Mutations of a minibinder against the SMC-Scp complex subunit ScpB

The starting design is a 71-residue, three-helix minibinder that lays its first helix against ScpB, a subunit of the bacterial SMC-Scp complex. All structures and binding effects described here come from computation and are not measured.

Target sequence: MAHAAAPGAGEPGADPAAGPGSNGEGTTDVRNVIECLLLARGGPVRLEEMRRVLDVGEAELIATLAALQVEYAGRGLQIQEVAQGYQLCTRPEYAAYVQRLLRVGELEPLTRATLDVLAIVAYRQPVTRAEIDAIRGDQSVHHLVKLEERRLICEVGRRPGPGRPILYGTTEGFLRYFGLKDLSQLPQMGAHEFSTVLAPPRP

Starting binder sequence: MSEEEKEKYRIKRIIRGIRIGYFAHQLAAKMPDGSGGVNEFTPETIKRLVKESPEFRKQFEEFMREEAKRQ

Predicted starting complex, target first:
């Protein structure tokens, strides 16, 4: 197989093995770096974390993320904005394939009380344990531990002030499990929307 | 209703929806007829599964009756 070797060094500062890039940092592209960071984290990356790694302004970073979101249109993956930043995740259209690989449906079933906590986190995120307890009128710590073990929720930040309590939010795993494209679809999962699923035939 | 009562109602709706969606997902994953290949557990998708899978329908109906008793 003929491999056309690039001439040695083309110009100063160019990557001699890859040929010249238009940006002057070899083949480095801020978009490509963001992709790598999101993949390596496996969850949300805050804008301020990305800024520190990339040494770019916030406005440029936001514009780059928006451009990446457009590039991911129609792909199997997406970049999702959440309260704690941005994350790379699978689209719910392909959840069945992902579920088969990961065998998600073989996990021990969550209890009703644990699902209540999950729903509250989904609806009220970002939310603390104390706020969840107040809504439920009951202790939630055991349920939060279980939900974190299942990767349905995660720490998304900390509320300022004494104790700096953990703020919880849902994960890409939550979206995948329920077949949601993003959290804006959450109201469609209300019990009212399910009331017609077994609608009796009318005479 | 007061604002507080409206918020409690919305939370209860979401809670029950999450319970239903979770159950539907668990049930579909166990079906031998390939129902586990479904990629969205919205009311529309569950309605289709109920129509197309007698075993899914049977177990989902039982679940919904149990949920109604907890009202």
């Amino acid at each position: 197989m003929a491999h056309a070797a690039a001439p040695g060094a083309g110009e100063p500062g160019a990557d001699p093995a890859a040929g010249p890039g238009s940006n002057g940092e070899g083949t480095t592209d801020v978009r490509n770096v963001i992709e790598c960071l999101l993949l390596a984290r496996g969850g949300p990356v805050r804008l301020e974390e990305m800024r520190r790694v990339l040494d770019v302004g916030e406005a440029e970073l936001i514009a780059t993320l928006a451009a990446l979101q457009v590039e991911y249109a129609g792909r199997g993956l997406q970049i999702q904005e959440v309260a704690q930043g941005y994350q790379l995740c699978t689209r719910p259209e392909y959840a069945a394939y992902v579920q088969r690989l990961l065998r998600v449906g073989e996990l021990e079933p969550l209890t009703r009380a644990t699902l209540d906590v999950l729903a509250i986190v989904a609806y009220r995120q970002p939310v603390t344990r104390a706020e969840i307890d107040a809504i439920r009128g009951d202790q939630s710590v055991h349920h939060l531990v279980k939900l974190e073990e299942r990767r349905l929720i995660c720490e998304v930040g900390r509320r300022p002030g004494p104790g700096r309590p953990i703020l919880y939010g849902t994960t890409e795993g939550f979206l995948r499990y329920f077949g949601l494209k993003d959290l804006s679809q959450l109201p469609q999962m209300g019990a009212h929307e399910f009331s017609t699923v077994l609608a009796p035939p009318r005479p | 209703m007061s604002e507080e009562e409206k918020e409690k109602y919305r939370i209860k709706r979401i809670i029950r929806g999450i319970r239903i969606g979770y159950f539907a997902h668990q049930l579909a994953a166990k079906m031998p007829d390939g129902s586990g290949g479904v990629n969205e557990f919205t009311p529309e998708t569950i309605k289709r599964l109920v129509k197309e899978s007698p075993e899914f329908r049977k177990q989902f109906e039982e679940f919904m009756r149990e949920e109604a008793k907890r009202q």

Helix 1 runs from target Y123 and R124, past D116 and L115, to Y177 and F178. Helices 2 and 3 cover a hydrophobic stretch formed by target F194, V197 and L198. Residues numbered above 71 belong to the target, and all others named here to the binder. Each mutant is built on and compared with the baseline, the best design so far.

Y22→D replaces a helix 1 tyrosine that hydrogen-bonds to the backbone of target L110 and lies against L110, L115, Y177 and F178. The predicted verdict is detrimental. The aspartate hydrogen-bonds to Y177 but leaves L110 and F178, the binder shifts, and its R13 loses bonds to target A191 and E193. The cost may lie in this wider rearrangement as much as in the missing ring.

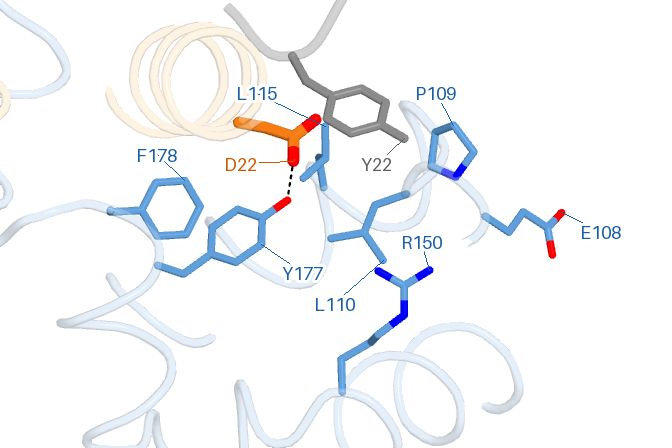
Y22→D, with the old side chain gray, the new one orange and target residues blue, including L110, L115, Y177 and F178. Here and below, any dashes link polar atoms that lie close in one sampled model; the text follows the consensus of the predictions, so the two can differ.

G21→M adds a side chain where helix 1 only grazes target F178. With this mutation, binding is predicted to improve, and the mutant becomes the baseline. Methionine rests against F178, probably filling space that glycine leaves empty, and is also the better helix former.

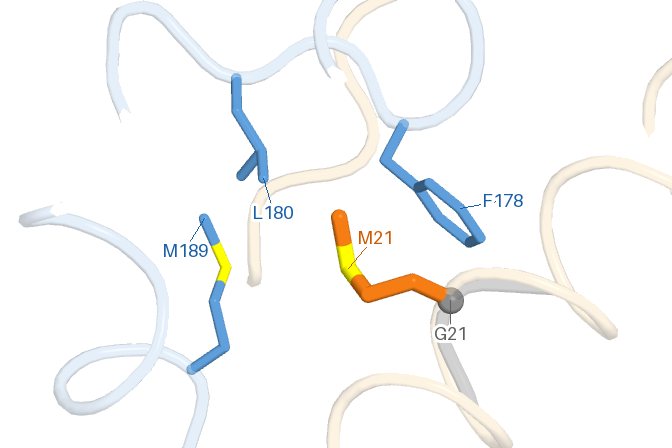
G21→M near target F178, L180 and M189, with the old binder laid onto the new pose.

E7→V removes a glutamate early in helix 1 that contacts target Y123 and forms a salt bridge with R124. In short, it pushes predicted binding downward. Valine hardly reaches R124 and cannot pair with its charge, which likely explains the loss.

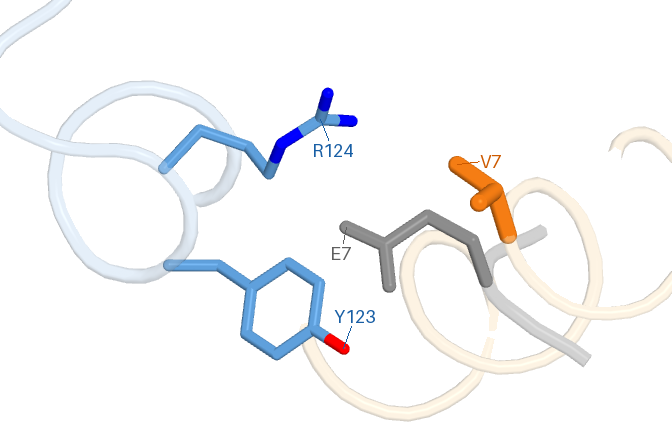
E7→V beside target Y123 and R124.

R19→Q neutralizes a helix 1 arginine that pairs with target D116 while lying against the like-charged R112. The result is that modelled binding deteriorates sharply. Glutamine hydrogen-bonds to D116 and touches R112 and L115, but the binder shifts. A neutral hydrogen bond appears to be a poor substitute for the salt bridge.

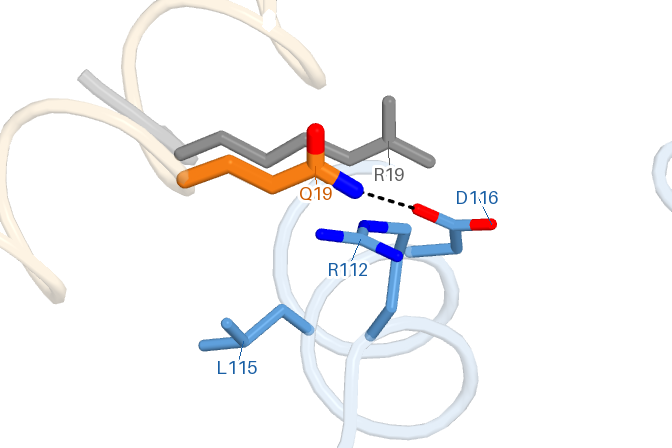
R19→Q beside target R112, L115 and D116.

E7→I puts isoleucine in place of the glutamate that meets target Y123 and R124. The mutant shows a large loss in predicted affinity relative to the baseline. Like valine, isoleucine only brushes R124, again implicating the salt bridge. The distant hydrogen bond from binder Q26 to target Y177 also disappears and may add to the cost.

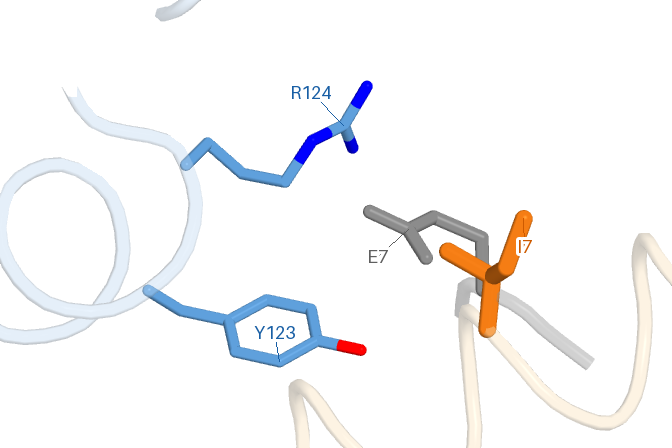
E7→I beside target Y123 and R124.

I20→V shortens a helix 1 side chain that rests on target F194. The computed effect is inconsequential, and the baseline stands. Valine still reaches F194, so the extra carbon of isoleucine seems dispensable.

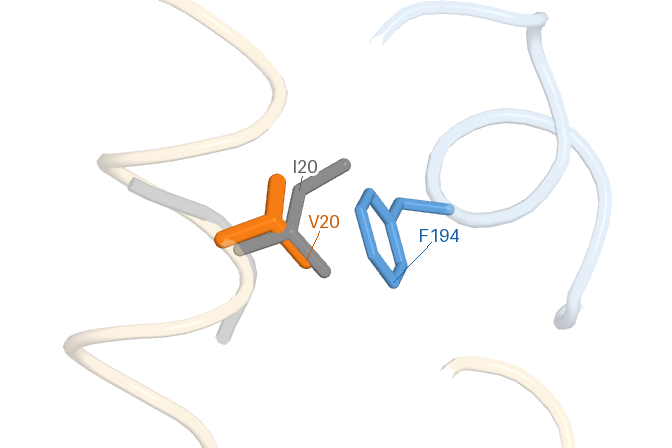
I20→V beside target F194.

R19→L exchanges the arginine next to target R112 and D116 for a hydrophobic residue. If it is introduced, binding is expected to weaken greatly. Leucine makes only glancing contact with R112 and L115 and offers D116 no partner. Relieving the repulsion from R112 apparently does not repay the lost ion pair.

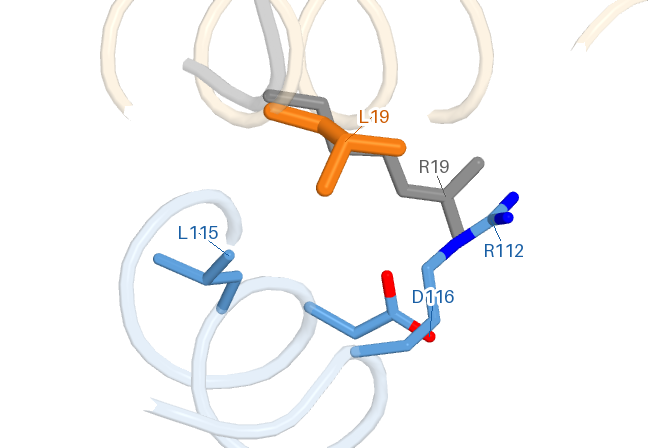
R19→L beside target R112, L115 and D116.

R13→Q + Y22→D alters two helix 1 residues, an arginine that now just skims target G190 and the tyrosine that spans P109, L110, L115, Y177 and F178. Together they move predicted binding upward, and both are carried forward. Q13 makes a backbone hydrogen bond with target A191 and contacts H192, which also gains a hydrogen bond from binder Y9. D22 touches L115 and hydrogen-bonds to Y177. Because Y22→D alone is unfavorable in the starting design, the contacts around H192 are a plausible source of the gain, but the baseline differs and neither mutation is isolated here.

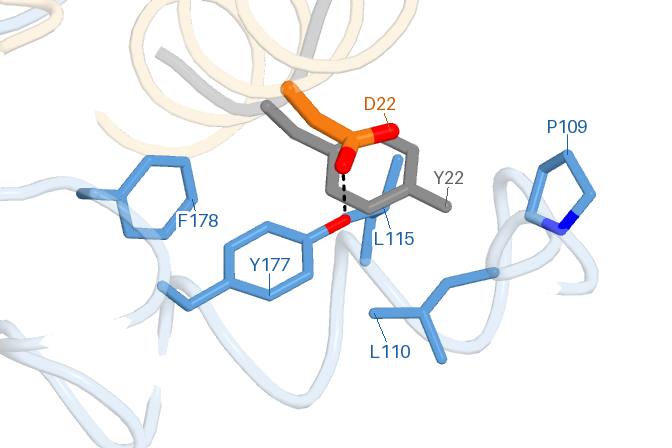
Y22→D in the double mutant, with target P109, L110, L115, Y177 and F178.

R19→E reverses the charge that sits near target R112 and pairs with D116. The outcome is that computed binding deteriorates. Glutamate forms a salt bridge with R112 and touches L115, but now faces the like charge of D116. All three replacements suggest that pairing with D116 is what matters most at this position.

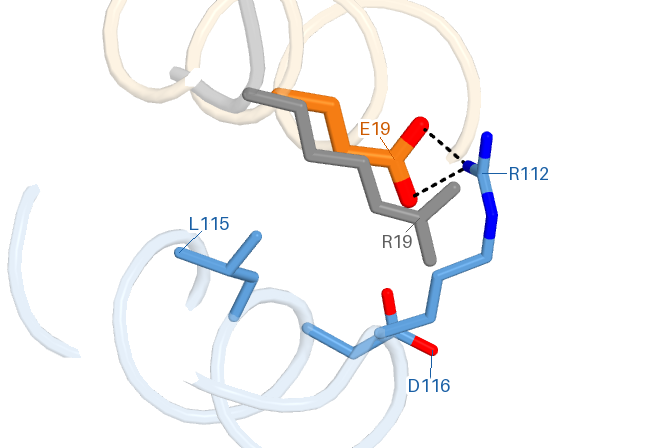
R19→E beside target R112, L115 and D116.

I20→L reshapes a side chain that now touches target A191 and F194. Afterward, predicted affinity is on a par with the baseline, which is retained. Leucine keeps F194 and gives up A191. As with valine, the exact aliphatic shape seems to matter little.

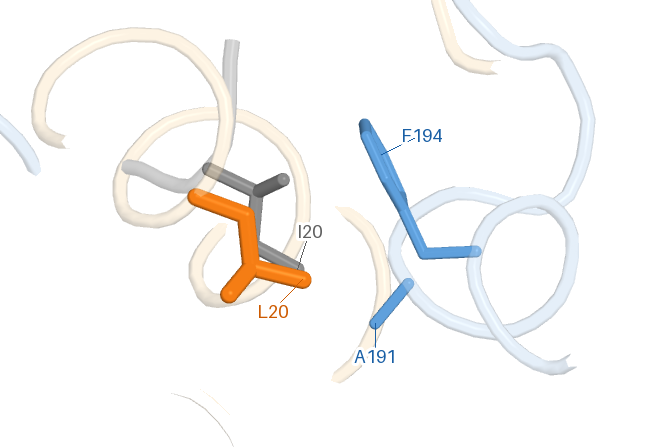
I20→L beside target A191 and F194.

M21→V + E61→Q changes the methionine lying among target F178, P187 and F194 and a helix 3 glutamate that touches L198. The pair is predicted to be strongly detrimental. V21 trades P187 for M189, Q61 stays on L198, and binder Q26 and E40 lose hydrogen bonds to target Y177 and Q185. A short, branched valine may suit the site and the helix less well, although the two effects cannot be separated.

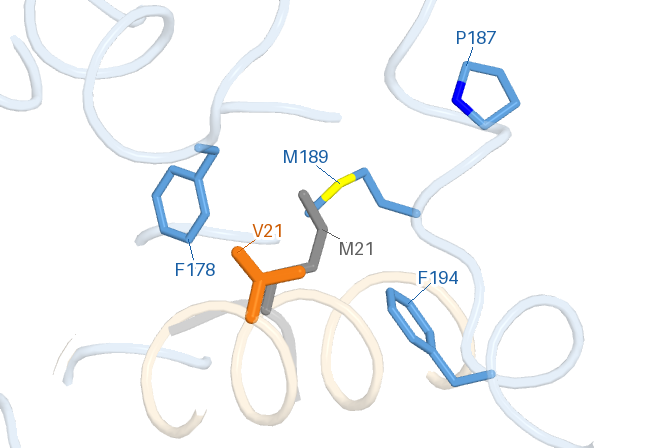
M21→V in the double mutant, with target F178, P187, M189 and F194.

I14→Q places a polar side chain where helix 1 leans on target Y123. With this change, binding is expected to improve, and the mutant becomes the baseline. Glutamine preserves the Y123 contact and adds hydrogen bonds to R124 and the backbone of Q188. Its amide probably helps by linking two separate parts of the target.

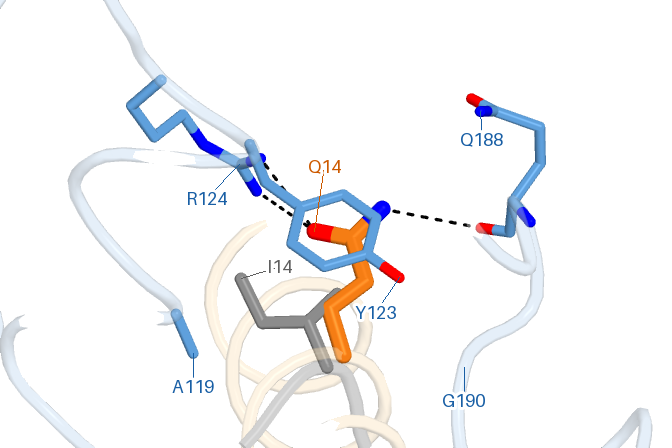
I14→Q among target A119, Y123, R124, Q188 and G190.

Q14→S + D22→L shortens that bridging glutamine and replaces the aspartate that hydrogen-bonds to target Y177. Overall, the pair drives modelled binding steeply downward. Serine still touches Y123, and leucine lies against L115, Y177 and F178, but the hydrogen bonds at both positions are gone, as is the one from binder Q26 to Y177. These polar losses are the likely cause, with each mutation's share unknown.

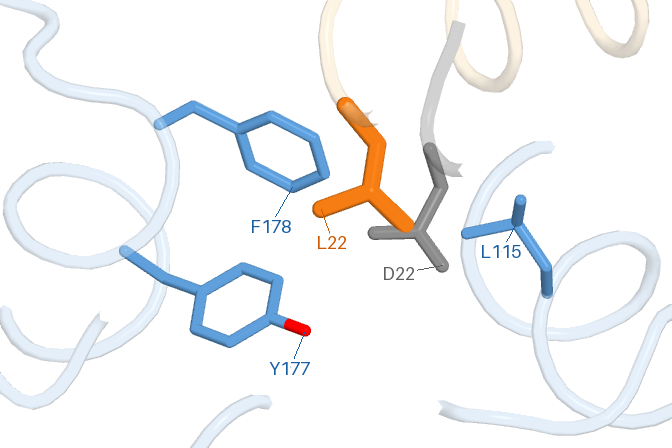
D22→L in the double mutant, with target L115, Y177 and F178.

I46→P substitutes a helix 2 residue that sits against target F194. The finding is that predicted binding declines. Proline touches both F194 and V197, yet binder F41 in the preceding loop loses its backbone hydrogen bond and packing with F178. Proline may distort the helix and displace that loop.

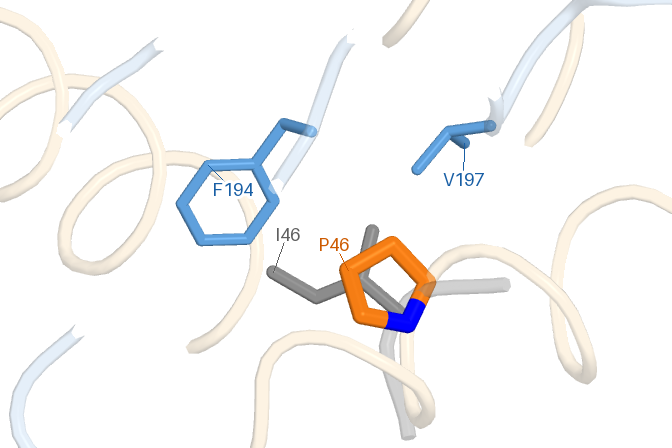
I46→P beside target F194 and V197.

M21→F brings an aromatic ring to the site bordered by target F178, P187 and F194. The mutant shows a loss in computed affinity against the baseline. Phenylalanine keeps those neighbors and adds L180, but binder Q14 and N39 lose hydrogen bonds to target Q188 and G179, while F41 gains one to G179. The rigid ring may fit only by disturbing nearby contacts.

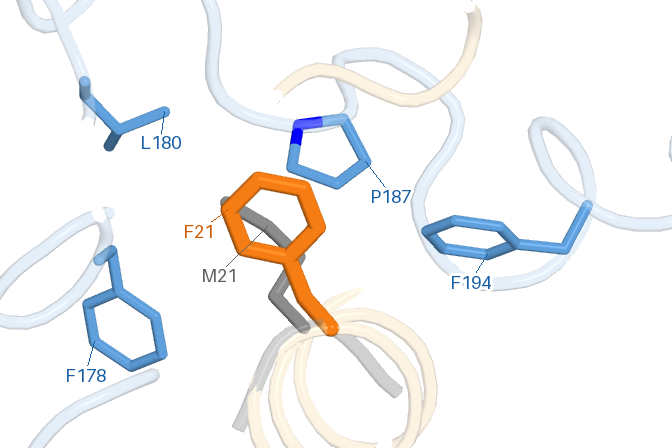
M21→F among target F178, L180, P187 and F194.

H25→K replaces a helix 1 histidine that rests on target Y177. The predicted verdict is beneficial, and the mutation joins the baseline. Lysine keeps that contact and hydrogen-bonds to the Y177 backbone, while binder D22 also settles against Y177. The long, flexible side chain probably reaches the backbone carbonyl more easily.

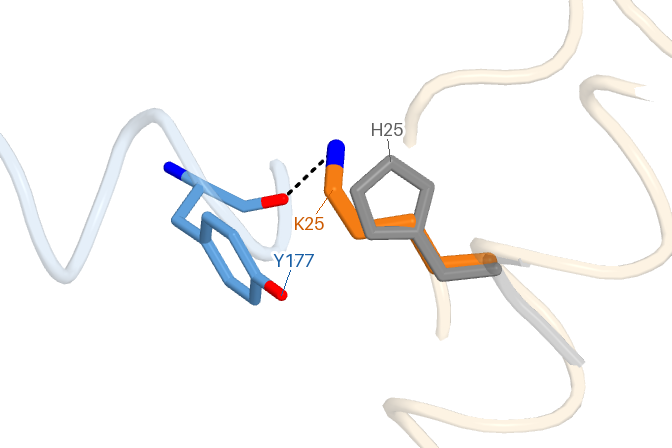
H25→K beside target Y177.

I15→F enlarges a helix 1 residue seated against target D116, A119 and I120. If it is introduced, binding is predicted to weaken. Phenylalanine has the same neighbors, but binder I11 loses target I120, I18 loses F178, and Q14 loses its bond to Q188. The extra bulk likely makes the helix sit less snugly.

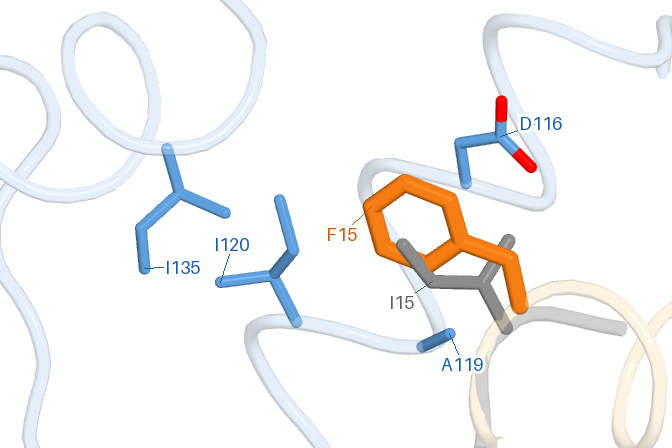
I15→F among target D116, A119, I120 and I135.

The best design overall carries R13→Q + I14→Q + G21→M + Y22→D + H25→K. It is predicted to bind far better than the starting design, and its interface is modelled with confidence.

Final binder sequence: MSEEEKEKYRIKQQIRGIRIMDFAKQLAAKMPDGSGGVNEFTPETIKRLVKESPEFRKQFEEFMREEAKRQ

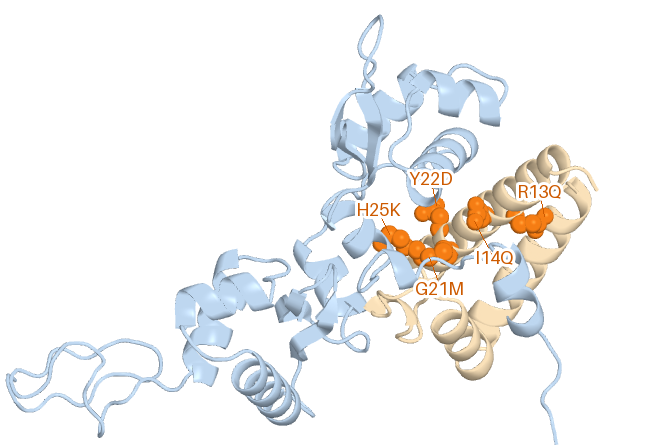
The final complex, with the target pale blue, the binder pale orange and side chains that differ from the start as orange spheres.

The predictions favor a binder whose first helix combines specific polar partners with well-sized hydrophobic residues. They prefer an acid at position 7 for target R124, arginine at 19 for D116, glutamine at 14 to bridge R124 and Q188, and lysine at 25 for the Y177 backbone. Q13 and D22, facing target H192 and Y177, are supported as a pair. Flexible methionine suits position 21 against F178, isoleucine suits 15, and position 20 accepts isoleucine, valine or leucine against F194, while helices 2 and 3 cover F194, V197 and L198. The predictions disfavor hydrophobic replacements at 7, loss of the positive charge at 19, phenylalanine at 15 or 21, proline at 46, and giving up the hydrogen bonds at 14 and 22 together.